# Binder edits around a tryptophan in riboflavin kinase

A tryptophan sits in a loop of riboflavin kinase, the enzyme that phosphorylates vitamin B2. Nearby are a short helix with exposed hydrophobic side chains and a strand carrying arginines. Our starting design, a 70-residue minibinder, lays its helices across this surface and extends its tail to the tryptophan.

Target: MLSGSWPTHGEVGHHDYGDVRYLIWVVPYRGGVGVAEFMEFTGLVASGLGRAHVFMAQDHYQNQFKPLLGSGAWPGTLNIELDDSAHDAWQAIRIASGLPAESTNITCDAEMFRIDGFEREGRSFGGATAMLATLYVGDGLSESVAVLLPDLTRHKDVMELISSRFLREALGLTDGDSVRVVVS

Starting binder: ELITFENSDKLTDDEIKALAKIALFDKDVTKKVNWLSLSEKVFYRIYDAMEEILGDDFDPASELGDGGDQ

Structure prediction before any mutation:
Amino acid sequence: MLSGSWPTHGEVGHHDYGDVRYLIWVVPYRGGVGVAEFMEFTGLVASGLGRAHVFMAQDHYQNQFKPLLGSGAWPGTLNIELDDSAHDAWQAIRIASGLPAESTNITCDAEMFRIDGFEREGRSFGGATAMLATLYVGDGLSESVAVLLPDLTRHKDVMELISSRFLREALGLTDGDSVRVVVS
Amino acid sequence: ELITFENSDKLTDDEIKALAKIALFDKDVTKKVNWLSLSEKVFYRIYDAMEEILGDDFDPASELGDGGDQ
């Protein structure tokens, strides 16, 4: 008997649309077959300049982070240097966010939220696009996070995460640690 | 524990400059400062000090995207 039945749990095939993977192994590795489509990214924890802390602490940003995260954000981002295999999916997110990007065959369906920039007393502060995600560390640790993609980002293949918690402390992360991010 | 400020409006110009240097250059200490506790007026003093320190390299509109040390 030919069966259209496929694995229905989280084991994934690795030849669908670059780093876009389906949460459930249902009939071909493609969306639209009665299962949720999501985007998965792998990469390594990295450090940046560490300057976002003082800027993110401003009330204007914190007031916009609260509805997204359920509480204010710990003022800082976690940088993930994305693996080469994640490049095309990341370009899809950049395109959907209105950023310059290389072309890709992948289309991003992630729900996107605006973080508005602002001006105060002649000082200008940039906006960003945010997306809800889950950060996975090892076999048993996960944390609900948001991807933050600033309008004026200088990064190309670095994903920045925000959380109400200090993620390095909460998850025991150090530079070079491998992580997985699933954007919903 | 975070370094916090109970009366940040009384910070001296030298203390503001020290905070600006921490924010710009000291990743380890910046994570220990409770930046959320600072008033808007104190933040602008720190902002102006950062601008003085970095000069033409100061690009505050893009600073949200150069975090990366959570």

Every structure and every effect on binding here is computed, not measured. Each trial edits the current lead, initially the starting binder.

## D69W + Q70E

D69W + Q70E is predicted to be deleterious. Binder D69 loses its salt bridge to target R168, and the bulky tryptophan only grazes target R154. Q70 nestles against the target's tryptophan, W74, and nearby F166, whereas glutamate finds no lasting partner. The tail appears to come loose.

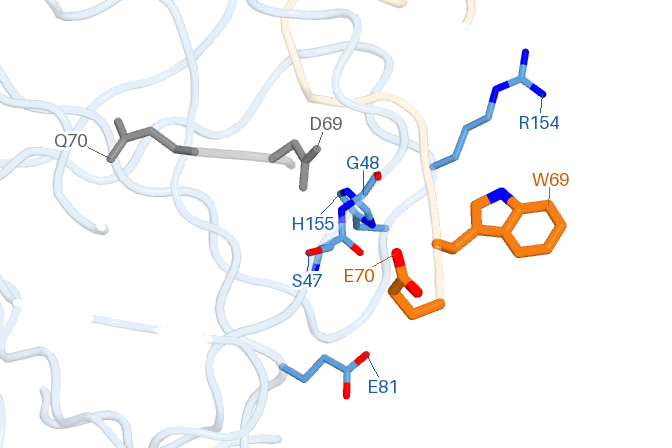
D69W + Q70E near target S47, G48 and R154, with the old binder overlaid on the new pose: old side chains gray, new ones orange, target residues blue. Dashes in these pictures mark polar contacts in a single prediction; the discussion ignores those that don't recur across predictions.

## A61V + D69S

A61V + D69S is predicted to be neutral. Valine keeps the backbone hydrogen bond to target G126, and serine keeps the one to target T77. Serine cannot pair with target R168, but new contacts with target G50 and H53 may compensate. The lead stays.

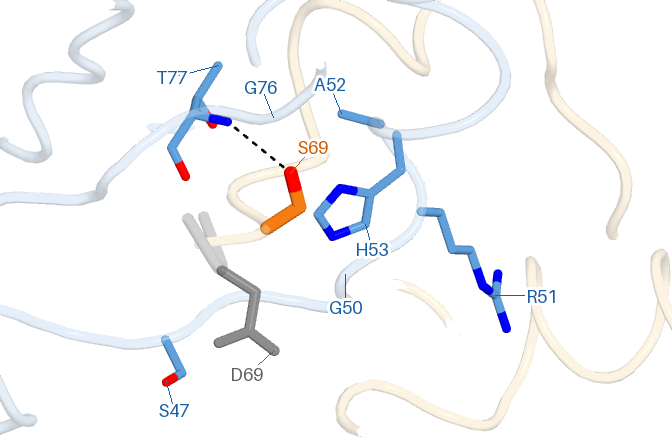
D69S beside target G50, H53 and T77.

## L36V + E40P

With L36V + E40P, the modelled interaction gets weaker. Binder L36 spans target A57, Q62 and P75, while the shorter valine here reaches only A57. Proline, in the binder's third helix, removes E40's salt bridge to target R120. Either loss could matter.

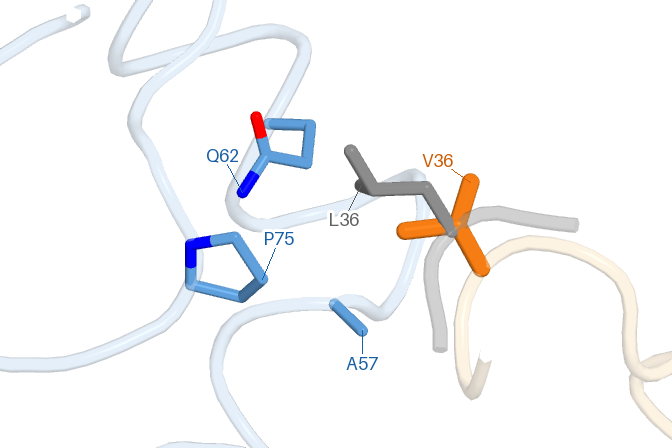
L36V with target A57, Q62 and P75.

## L24P + A61S

L24P + A61S ranks far worse. Binder L24, in the first helix, touches target R51 and hydrogen-bonds to it through the backbone. Proline does neither and may distort the helix. Serine at 61 loses the backbone bond to target G126.

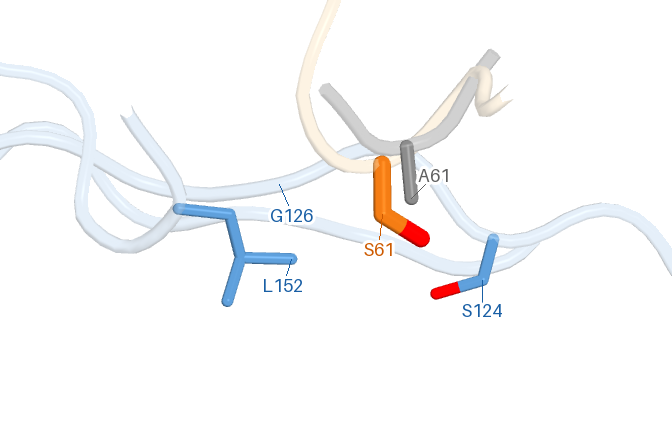
A61S near target S124, G126 and L152.

## L64I + G65L

L64I + G65L leaves the ranking about the same, and the lead stands. In the binder's fourth helix, isoleucine keeps target Y61 but trades M56 and L148 for F55 and F125. The new L65 gives up a backbone bond to target H155 and covers L148, perhaps preserving the hydrophobic coverage overall.

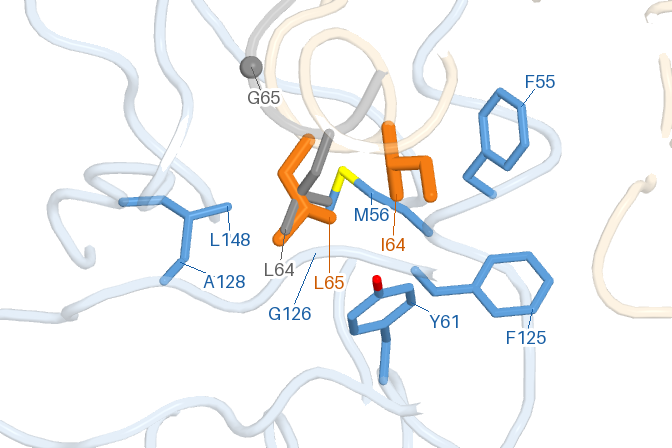
L64I + G65L among target F55, M56, Y61, F125 and L148.

## F43V + D48E + Q70Y

F43V + D48E + Q70Y is predicted to be strongly deleterious. Valine cannot reach target F55 and F125 as the ring does. Glutamate, despite matching D48's charge, loses the salt bridge to target R123. Tyrosine stays against target W74 but lacks Q70's hydrogen bonds.

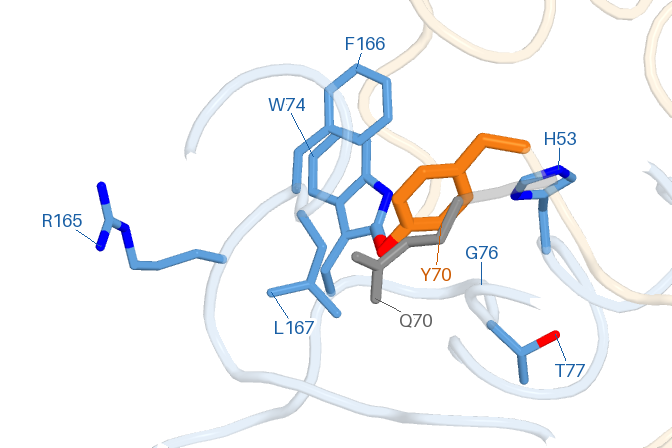
Q70Y beside target H53, W74 and F166.

## L19F + D66N

L19F + D66N ranks better and becomes the current lead. Binder position 19 makes no lasting target contact with either side chain. In the tail, N66 still touches target L49 and adds backbone hydrogen bonds to target G50 and R51. A neutral amide may settle more easily against this loop, though the two edits are not tested separately.

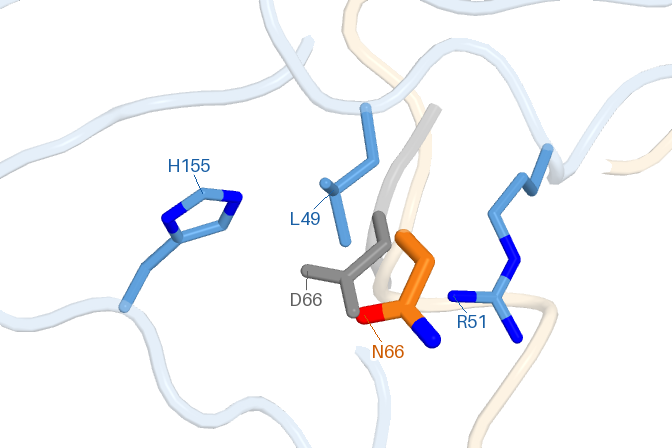
D66N with target L49, R51 and H155.

## P60Y + D69L

After P60Y + D69L, the modelled interaction is much weaker. In the current lead, binder D69 hydrogen-bonds to the target backbone from R51 to H53, where a helix begins and a carboxylate is a natural cap. Leucine cannot do that. Tyrosine at 60 only brushes target S124, and neighboring binder A61 loses its bond to target G126.

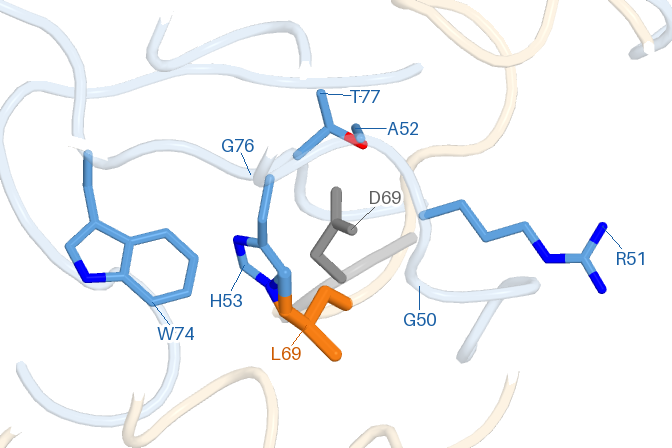
D69L near target R51, A52, H53 and T77.

## W35D + N66A + D69Q

W35D + N66A + D69Q ranks far worse. The edits remove a ring lying on target H53 and V54, trim the binder's N66 and neutralize its D69. The resulting complex is too uncertain for new contacts to explain anything.

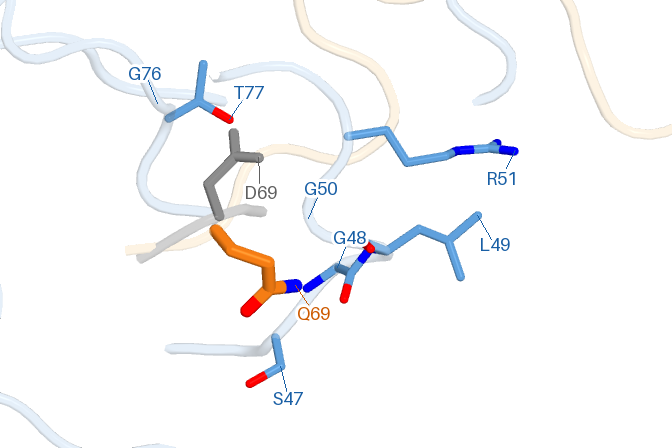
D69Q with target G50, R51 and T77.

## F43Y + Y47F

F43Y + Y47F is predicted to be beneficial and is carried forward. Both sit in the binder's third helix. Y43 leaves target F55 and F125 but hydrogen-bonds to the backbone of target A57. F47 keeps target F55, R123 and F125 while adding V54 and Q58. Moving the hydroxyl may let the rings share this largely hydrophobic patch better.

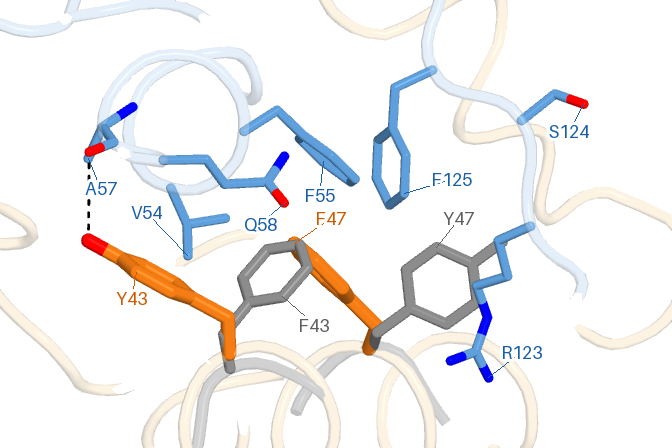
F43Y + Y47F against target V54, F55, A57, Q58 and F125.

## L36E + E40D + P60A

L36E + E40D + P60A weakens the modelled interaction sharply. Glutamate at 36 loses target Q62 and P75, and alanine at 60 loses target F55 and R123. D40 retains the salt bridge to target R120, so lost nonpolar contact looks the likelier cause.

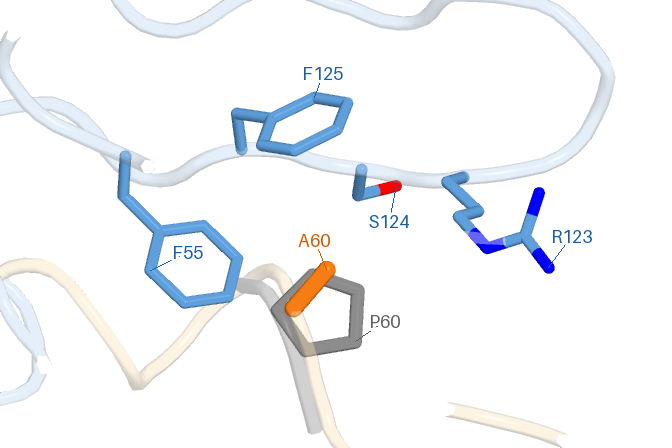
P60A near target F55, R123 and F125.

## T30S + Y43F + Y44E

With T30S + Y43F + Y44E, the modelled interaction gets stronger, giving a new lead. Serine loosens the contact with target H53, and restoring F43 gives up the hydrogen bond to target A57. E44 stays against target R120 and E121 and adds a salt bridge to R123. That charge pairing plausibly helps, although no variant isolates it.

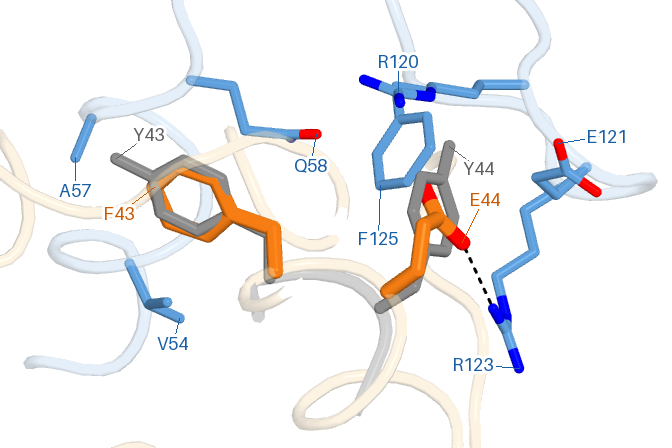
Y43F + Y44E with target A57, R120, E121 and R123.

## F47V + G65E

F47V + G65E ranks worse. Shrinking the binder's ring abandons target F55, Q58 and F125, leaving only R123. E65 gains hydrogen bonds to the backbone of target T153 and R154, apparently too little to offset that loss.

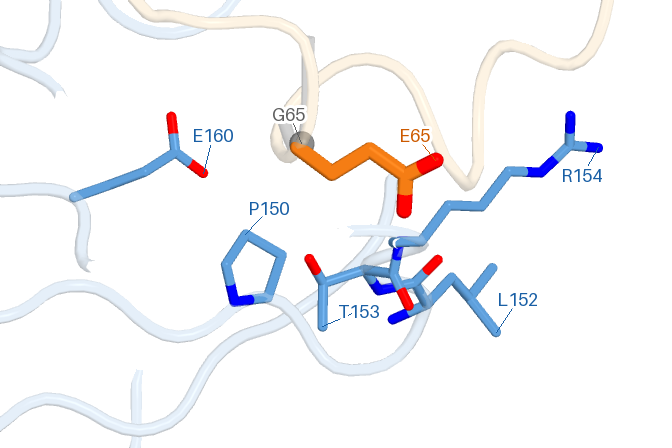
G65E beside target P150, T153 and R154.

## L36V + L64F + G67K

L36V + L64F + G67K is predicted to be deleterious. This time valine keeps leucine's partners, and F64 reaches further, to target F65 and I115. Lysine, however, loses G67's backbone bond to target G50 and brings positive charge near target R51. Repulsion or crowding may outweigh the added contact.

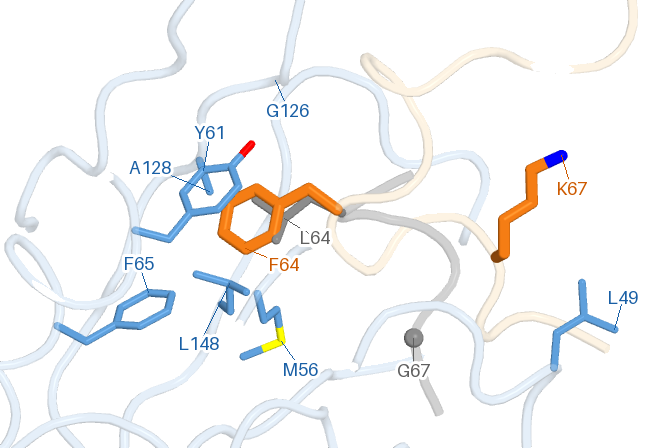
L64F + G67K with target L49, M56, Y61, F65 and L148.

## D48N + F58L

The modelled interaction gets weaker with D48N + F58L. Asparagine reduces the salt bridge with target R123 to a hydrogen bond. In the binder's loop, leucine only skims target F55, which F58 rests against. Both changes plausibly loosen the grip.

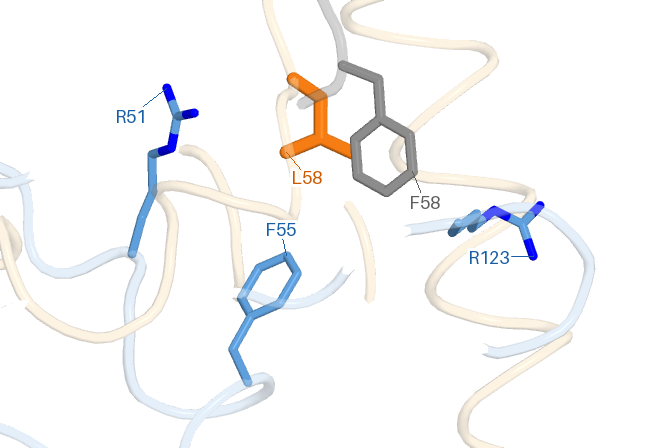
F58L near target R51, F55 and R123.

## F43Y + L64Q + G67R

F43Y + L64Q + G67R ranks far worse. Y43 regains its bond to target A57 and has already featured in a lead, so suspicion falls on the others. Polar Q64 hydrogen-bonds to target Y61 but leaves the hydrophobic M56 and L148. R67 loses the backbone bond to target L49.

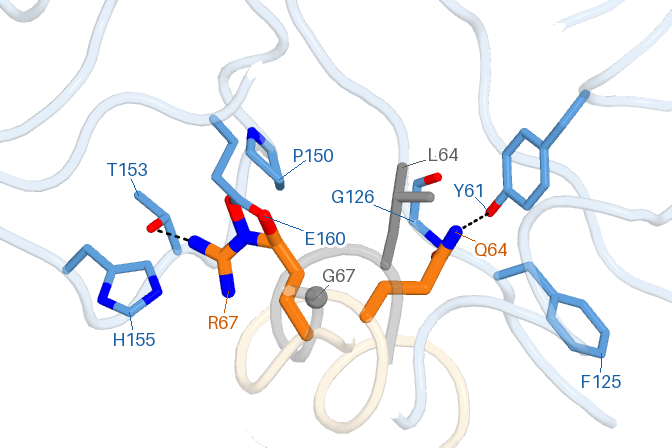
L64Q + G67R near target Y61, G126 and H155.

## L64S + G67T + Q70F

L64S + G67T + Q70F is predicted to be highly deleterious. Serine leaves target M56, Y61 and L148 for F55, and threonine loses the backbone bond to target L49. Phenylalanine still touches target W74 but cannot reproduce Q70's side-chain hydrogen bonds to the backbone of target L167 and R168.

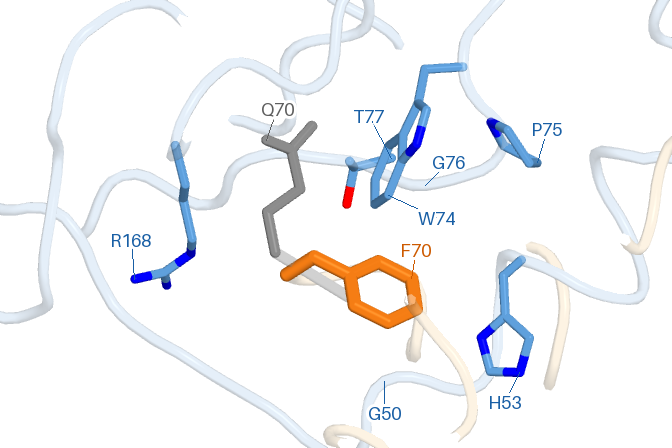
Q70F beside target H53, W74 and R168.

## P60K + A61G

P60K + A61G ranks much worse. Binder P60 rests on target R123 and F125, while A61 forms backbone bonds with target S124 and G126. Neither replacement holds any lasting contact. Added flexibility, or lysine's charge near the target's arginines, may dislodge the start of the fourth helix.

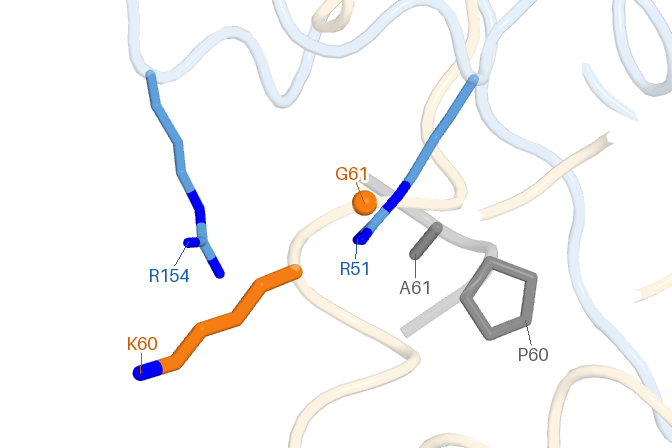
P60K + A61G near target R51 and R154, with the old binder overlaid on the new pose.

## What this target wants from a binder

The best design comes from T30S + Y43F + Y44E and differs from the start by L19F + T30S + Y44E + Y47F + D66N. It ranks far better than the starting binder, with a confidently predicted interface.

Final binder: ELITFENSDKLTDDEIKAFAKIALFDKDVSKKVNWLSLSEKVFERIFDAMEEILGDDFDPASELGNGGDQ

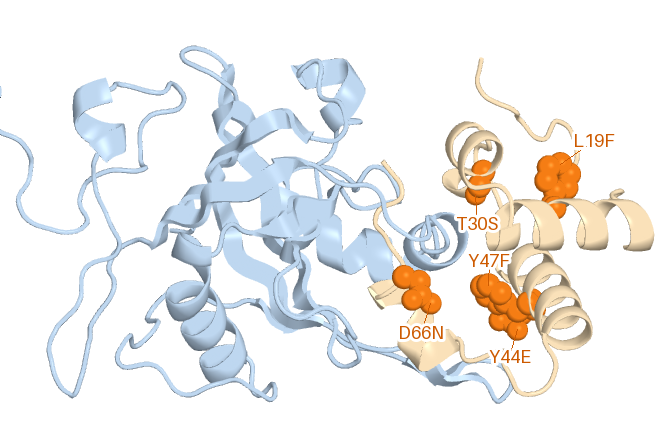
The final complex, with the target pale blue, the binder pale orange and side chains that differ from the start as orange spheres.

Because every trial combines edits, these preferences are inferences. The predictions favor aromatic rings at binder positions 43 and 47 over target V54, F55 and F125, flanked by the binder's hydrophobic W35, L36 and F58. They favor acids at binder 40, 44, 48 and 51, facing target R120 and R123.

In the fourth helix, they favor P60, an intact backbone bond from position 61 to target G126, and leucine or a similar side chain at 64 against target Y61. In the tail, they favor N66, G67, G68, a small polar residue at 69, and Q70 hydrogen-bonding beside target W74.

Changes to avoid, on this evidence, are prolines at binder 24 or 40, valines in place of the central rings, polar residues at 64, larger or positive side chains at 67, bulk at 69, and replacing Q70.